The target is a thioesterase domain-containing protein from Alphaproteobacteria.

Target sequence: MKLGEFTLPISISFGHCDPAAIVFYPNYFRWFDRCFHTFLAERAGGHKAICAQLGAKGIGLIDVKANFPSPAVEGDEMSLVLSIEKWSDKTLTLGYEGKVGDRVVVSGSEIRGLFIQKDGRMRAGEMAPLRALLDPLP

Starting antibody Fv: VH: QVQLQESGAGLVKPSETLSLTCGVAGGSIGEHIYSWIRQPPGKGLEWIGEIFYDGTTNYNPSLKSRVTISVDTSKSQFSLKLSSVTAADTAVYYCARGDLLNGEVFYLLYWGQGTLVTVSS VL: DIQMTQSPSILSASVGDRVTITCRASQSVSKYLAWYQQKPGKAPTLVIYDASNLQSGVPSRFSGTESGTEFTLTISSLQPDDFATYYCQQVKSAPLTFGQGTKLEIK

Backbone model:
Amino acid sequence: MKLGEFTLPISISFGHCDPAAIVFYPNYFRWFDRCFHTFLAERAGGHKAICAQLGAKGIGLIDVKANFPSPAVEGDEMSLVLSIEKWSDKTLTLGYEGKVGDRVVVSGSEIRGLFIQKDGRMRAGEMAPLRALLDPLP
Amino acid sequence: QVQLQESGAGLVKPSETLSLTCGVAGGSIGEHIYSWIRQPPGKGLEWIGEIFYDGTTNYNPSLKSRVTISVDTSKSQFSLKLSSVTAADTAVYYCARGDLLNGEVFYLLYWGQGTLVTVSS
Amino acid sequence: DIQMTQSPSILSASVGDRVTITCRASQSVSKYLAWYQQKPGKAPTLVIYDASNLQSGVPSRFSGTESGTEFTLTISSLQPDDFATYYCQQVKSAPLTFGQGTKLEIK
Repeated sequence: MKLGEFTLPISISFGHCDPAAIVFYPNYFRWFDRCFHTFLAERAGGHKAICAQLGAKGIGLIDVKANFPSPAVEGDEMSLVLSIEKWSDKTLTLGYEGKVGDRVVVSGSEIRGLFIQKDGRMRAGEMAPLRALLDPLP
Repeated sequence: QVQLQESGAGLVKPSETLSLTCGVAGGSIGEHIYSWIRQPPGKGLEWIGEIFYDGTTNYNPSLKSRVTISVDTSKSQFSLKLSSVTAADTAVYYCARGDLLNGEVFYLLYWGQGTLVTVSS
Repeated sequence: DIQMTQSPSILSASVGDRVTITCRASQSVSKYLAWYQQKPGKAPTLVIYDASNLQSGVPSRFSGTESGTEFTLTISSLQPDDFATYYCQQVKSAPLTFGQGTKLEIK
């Protein structure tokens, strides 16, 4: 298991699907978010604890995009892989790939910021302290 | 592409409440700063206030007692209420979304077209 | 509150001229300053952010500089499309005050 990679298994149920009997696409974005928060819990004690430690209001979403190469249906077992793709001074870029068997049903990315309050305003904080928690150097 | 559009009554009577809604298209209400700015006819820009997605607000102190900004994530909208208006509140009202632009602070990148609100008897 | 004092209020110039607009902050705003262009009947558009960074899609003839609490917007060779009103705004701390504006007019 790579330090900068995490897998969340997702069982797709009837309630995740739209009238066409395929996954209603907003659920993929909910699963990205759940995958990230589960990753935070596994690696560094979870979003709340990390934010308290770093003096942050949140590790929030700046931008997200996704492609849906093939549909997923009720009863499918999706393996959702989160990868840390890039650290910049103020942002974290995450990649996502969801597979049912060998079939890719979703791919996407998120850009996240560490939001702190400074001078009475919300700002993007430095990523280095977060990186030390999630993706430490050997 | 993100697009913003103001809506609401263009005429408000003195002492009543000015109420505007900004619809956000081309994406959901996200973890950005959402702002209201106004411009009296022939005059400069005045920042009214902002809201972050978590409900945290900052208001211009000159307006703070009369201003409420709120967000409705289910409708991808944010709103302005300005109570007890006078003729001095006649202005074009803009909504805007602040983006980080690979920086540390939010800048007003996306603006609505603006809507004139006239306060008159 | 941080006051932003913009000068001149009106600037008359010809196509091809180099023009400079100045904005002074009453206290340090670090680099957290934006420049906007506004044409009549239209919303402002972002030209410069972080004092000197050119926004995507803005022509390279626009530039911004910072010296202490003084900020400048420069247009190196004025084009017909550049006649507009320009505003600075500090975004360091609330209230996010604007300068009073500079109307750039054709001579």

All structures and binding outcomes described here come from computation, and none has been measured.

What happens when E becomes D at heavy-chain position 104, counting sequentially along the chain? The mutation is predicted to improve binding, and this variant becomes the current lead. In CDR-H3, E104 lies against target K90 and forms a salt bridge with it. The shorter D gives up that contact but keeps the backbone hydrogen bond to target A124. Elsewhere, light-chain Y32 gains a hydrogen bond to target R123 and heavy-chain E31 pairs backbones with target L61, although some packing on target F115 and M122 is lost. The benefit may come from how the surrounding loops settle.

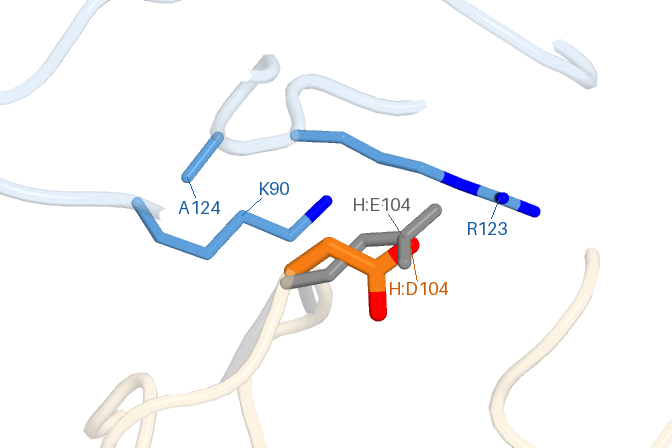
Heavy-chain E to D at position 104, with the old side chain in gray, the new one in orange, and target K90, R123 and A124 in blue. Here and below, any dashes link polar atoms that lie close in one sampled model; the text counts only contacts that most of the models share.

How does the neighboring mutation, V to Y at heavy-chain position 105, fare? It is expected to reduce affinity sharply, so V stays. V105 rests against target R123, whereas Y touches both target R121 and R123 and hydrogen-bonds to the latter. However, light-chain Y32 loses its hold on R123, and heavy-chain H32 stops packing against target I62. The large ring probably makes its contacts at the expense of better ones.

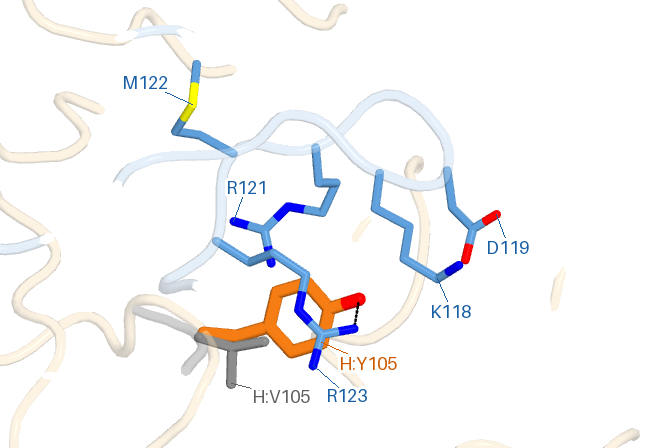
Heavy-chain V to Y at position 105, beside target K118, D119, R121, M122 and R123.

What about V to E at the same heavy-chain position? This variant is computed to be unfavorable and is set aside. E replaces the nonpolar contact with target R123 by salt bridges to target R121 and R123. The charges are complementary, but a carboxylate must shed water to enter an interface, and the bridges may not repay both that cost and the lost packing.

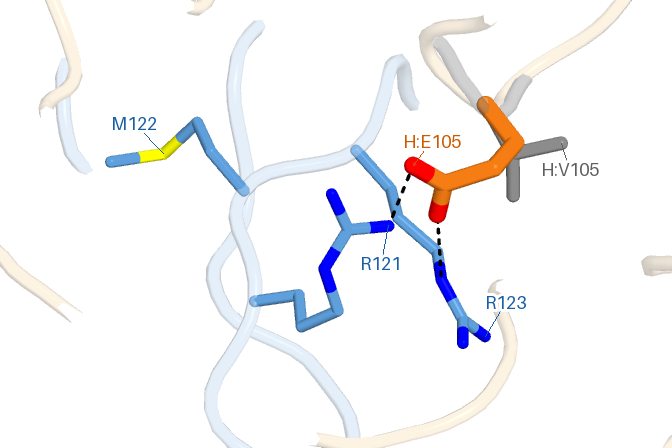
Heavy-chain V to E at position 105, with target R121, M122 and R123.

What follows from A to D at light-chain position 94, in CDR-L3? The mutation is predicted to impair binding, leaving the current lead unchanged. A94 only grazes target R121, while D forms a salt bridge with it. At the same time, the hydrogen bond from the backbone of light-chain V91 to R121 disappears. The new charge may draw the arginine out of an arrangement that already suits it.

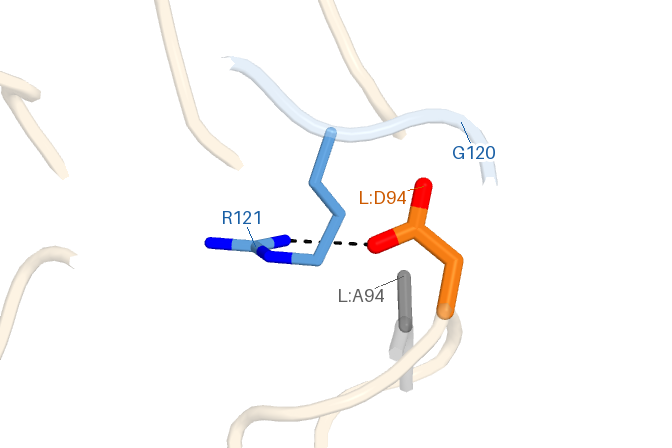
Light-chain A to D at position 94, near target G120 and R121.

How does D to N at heavy-chain position 104 compare with the current lead? It is expected to reduce affinity, and D is retained. N keeps the backbone hydrogen bond to target A124 and adds packing against target K90 and A124, but light-chain Y32 loses its hydrogen bond to target R123. Since D outperforms both the longer E and the neutral N, short length and negative charge seem to matter together in this basic region of the target.

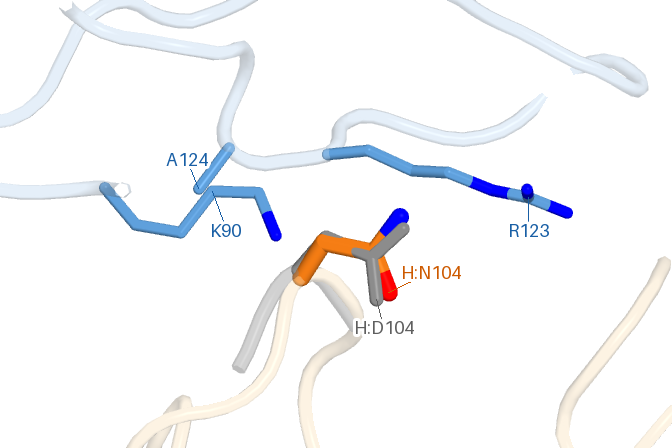
Heavy-chain D to N at position 104, with target K90, R123 and A124.

In CDR-H1, what does E to L at heavy-chain position 31 do? The change is computed to be unfavorable and is not kept. Like E, L lies against target G60 and F115 and pairs backbones with target L61, and it now packs against L61 as well. Next door, however, heavy-chain H32 loses its packing and hydrogen bond with target I62. A branched hydrophobic side chain may disturb how the loop sits along this strand.

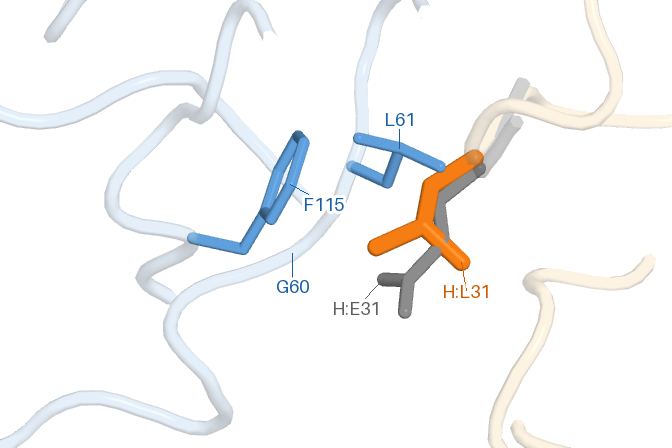
Heavy-chain E to L at position 31, beside target G60, L61 and F115.

What if S to K at heavy-chain position 28, N to E at heavy-chain position 58 and S to D at light-chain position 93 come together? The combination is predicted to impair binding severely, and none of it is carried forward. Heavy-chain S28 touches and hydrogen-bonds to target D63, whereas K finds no lasting partner. Heavy-chain E58 rests against target G120 but lacks the hydrogen bond that N makes to its backbone. Light-chain D93 brings a negative charge close to target D119, where S makes only faint contact. Light-chain Y32 also lets go of target R123. Any of these changes could hurt, and this variant cannot separate them.

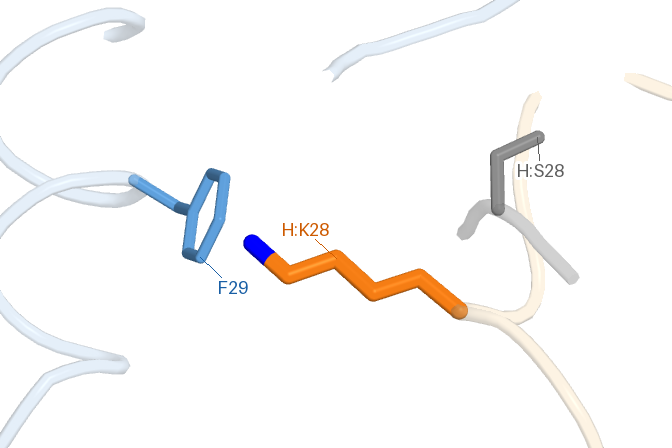
Heavy-chain S to K at position 28, with target F29 and the old binder laid onto the new pose.

What is the effect of F to I at heavy-chain position 52, in CDR-H2? The mutation is expected to reduce affinity, so F remains. The aromatic ring spans target F115 and M122, while I reaches only M122. A new salt bridge between heavy-chain D54 and target K57 apparently does not compensate, which suggests that this nonpolar patch needs the reach of the ring.

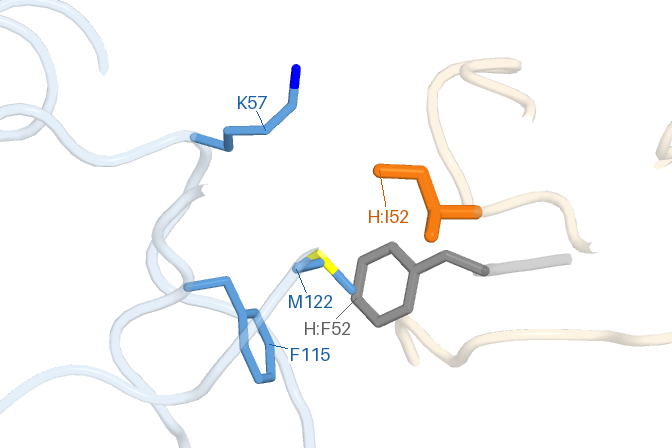
Heavy-chain F to I at position 52, with target K57, F115 and M122.

Back at heavy-chain position 31, how does E to S fare? It is expected to enhance affinity, and S31 joins D104 in the current lead. S preserves the contacts with target G60 and F115 and the backbone pairing with target L61, and it adds a further hydrogen bond to the L61 backbone. Light-chain S93 also settles against target D119. A small side chain with a hydroxyl seems well suited to the exposed backbone of a strand.

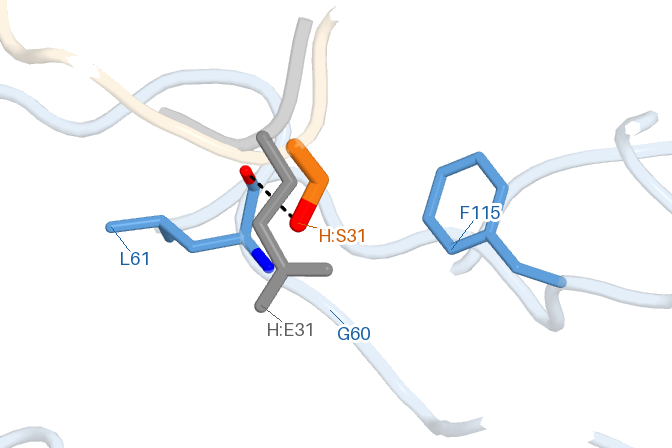
Heavy-chain E to S at position 31, beside target G60, L61 and F115.

What comes of combining H to I at position 32, V to Q at position 105 and F to E at position 106, all in the heavy chain? This variant is computed to be strongly unfavorable and is dropped. H32 hydrogen-bonds to the backbone of target I62, but its replacement makes no stable contact. Q105 trades packing on target R123 for a hydrogen bond to target R121, and E106 only brushes target F115, against which F106 sits. Losing nonpolar contact and a backbone anchor plausibly explains the result, though the share of each mutation is unknown.

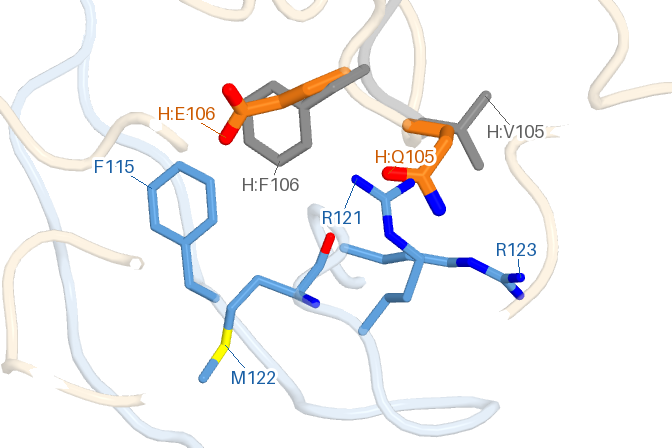
Heavy-chain V to Q at position 105 and F to E at position 106, with target F115, R121, M122 and R123.

What does S to F at heavy-chain position 31 bring? It is predicted to impair binding, so the current lead keeps S. F retains the backbone pairing with target L61 and the contacts with target G60 and F115, and adds packing on L61. It cannot supply the extra hydrogen bond that S makes. Both L and F gain contact with L61 without benefit, suggesting that this position values a compact polar group over hydrophobic bulk.

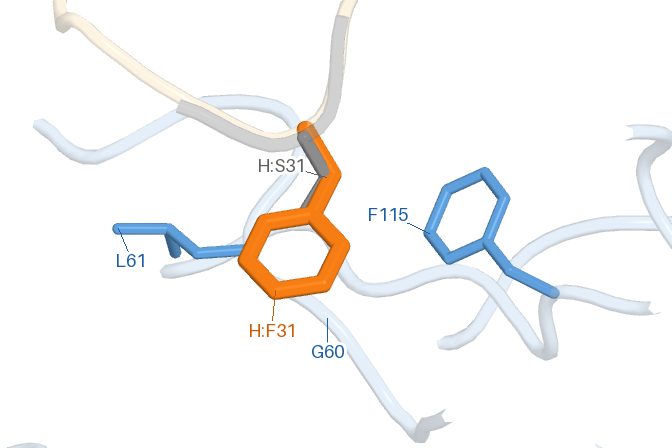
Heavy-chain S to F at position 31, beside target G60, L61 and F115.

How does the design respond to I to F at position 33, N to Y at position 58 and G to F at position 103, all in the heavy chain? Together they are predicted to improve binding, and all three enter the current lead. I33 and G103 scarcely reach the target, whereas F33 lies against target R121 and M122, and F103 against target I62 and T91. Y58 packs against R121 and hydrogen-bonds to the M122 backbone, replacing the bond from N to target G120.

Elsewhere in this variant, heavy-chain I29 and L100 gain contact with target L61 and I62, respectively, and heavy-chain D104 forms a salt bridge with target K90, while heavy-chain H32 loses its hydrogen bond to target I62. The rings probably fill unused space, but no single one can be given the credit.

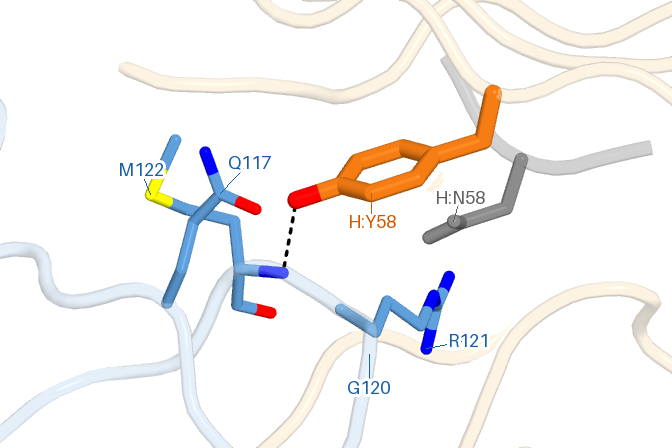
Heavy-chain N to Y at position 58, with target Q117, G120, R121 and M122.

What happens with V to E at light-chain position 91, in CDR-L3? The mutation is expected to reduce affinity greatly, and V stays. E keeps the backbone hydrogen bond to target R121 and adds a salt bridge to it. Yet light-chain Y32 loses its hydrogen bond to target R123, and light-chain A94 loses its backbone pairing with target G120. Since heavy-chain E50 already offers R121 a countercharge, another acid may add little while unsettling the light-chain loops.

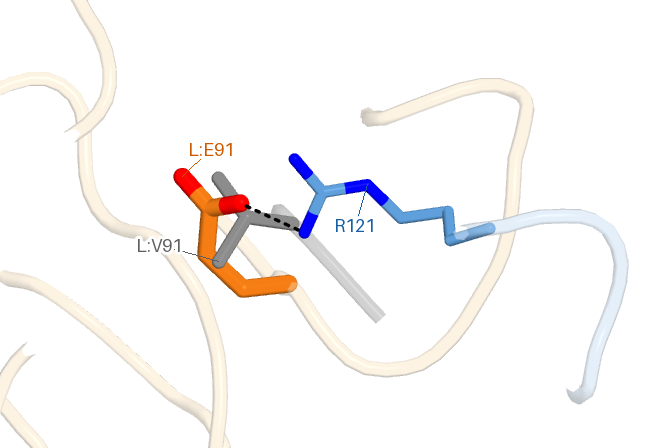
Light-chain V to E at position 91, beside target R121.

How does I to L at heavy-chain position 29, in CDR-H1, turn out? It is computed to be roughly neutral, and the current lead keeps I. The side chain shifts its contact from target L61 to target F29 and V64, apparently exchanging one hydrophobic fit for another of similar value.

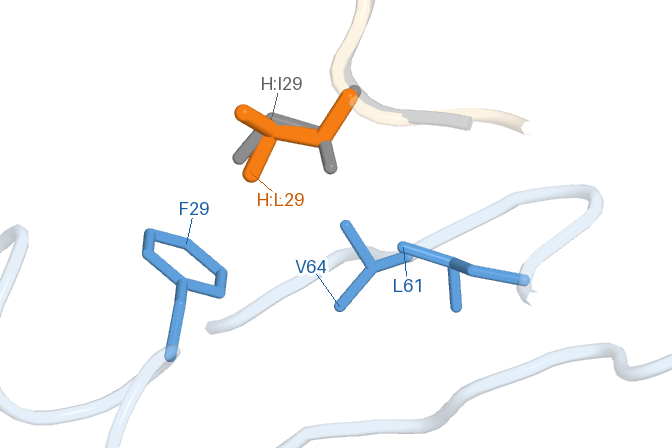
Heavy-chain I to L at position 29, with target F29, L61 and V64.

The best design overall carries five heavy-chain mutations: E to S at position 31, I to F at position 33, N to Y at position 58, G to F at position 103 and E to D at position 104. Together they are expected to enhance affinity greatly over the starting antibody, and the interface is modelled with confidence.

Final design: VH: QVQLQESGAGLVKPSETLSLTCGVAGGSIGSHFYSWIRQPPGKGLEWIGEIFYDGTTYYNPSLKSRVTISVDTSKSQFSLKLSSVTAADTAVYYCARGDLLNFDVFYLLYWGQGTLVTVSS VL: DIQMTQSPSILSASVGDRVTITCRASQSVSKYLAWYQQKPGKAPTLVIYDASNLQSGVPSRFSGTESGTEFTLTISSLQPDDFATYYCQQVKSAPLTFGQGTKLEIK

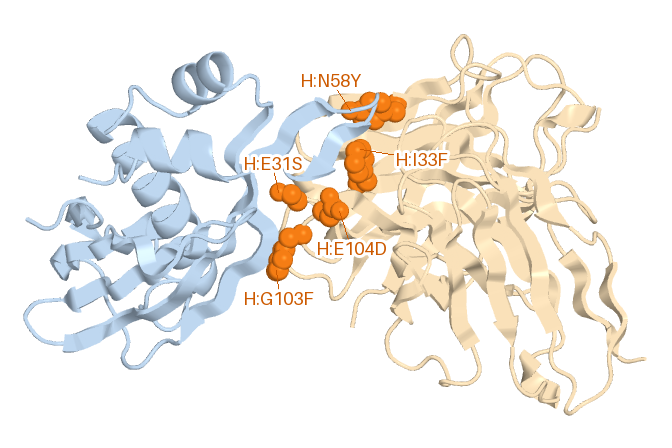
The whole final complex, with the target in pale blue, the binder in pale orange and the side chains that differ from the start as orange spheres.

For this target, the predictions favor a binder that covers the nonpolar surface around target I62, F115 and M122. Heavy-chain F52, L100 and F106 do this, joined by aromatic residues at heavy-chain positions 33, 58 and 103, which are supported only as a group. They also favor short polar residues where the binder meets the target backbone: S at heavy-chain position 31 against target L61, and D at heavy-chain position 104 against target A124, near target K90. Target R121 is held by heavy-chain E50, light-chain L96 and the backbone of light-chain V91, while target R123 is best served by compact, nonpolar heavy-chain V105 together with light-chain Y32.

The predictions disfavor hydrophobic bulk at heavy-chain position 31, loss of the ring at heavy-chain position 52, and a large or charged residue at heavy-chain position 105. They also disfavor extra acids around the target arginines, whether at heavy-chain position 105 or at light-chain positions 91 and 94, even though each forms a salt bridge. The modelled designs fare better when they keep the existing packing and hydrogen bonds around those arginines and add contact where the binder has little.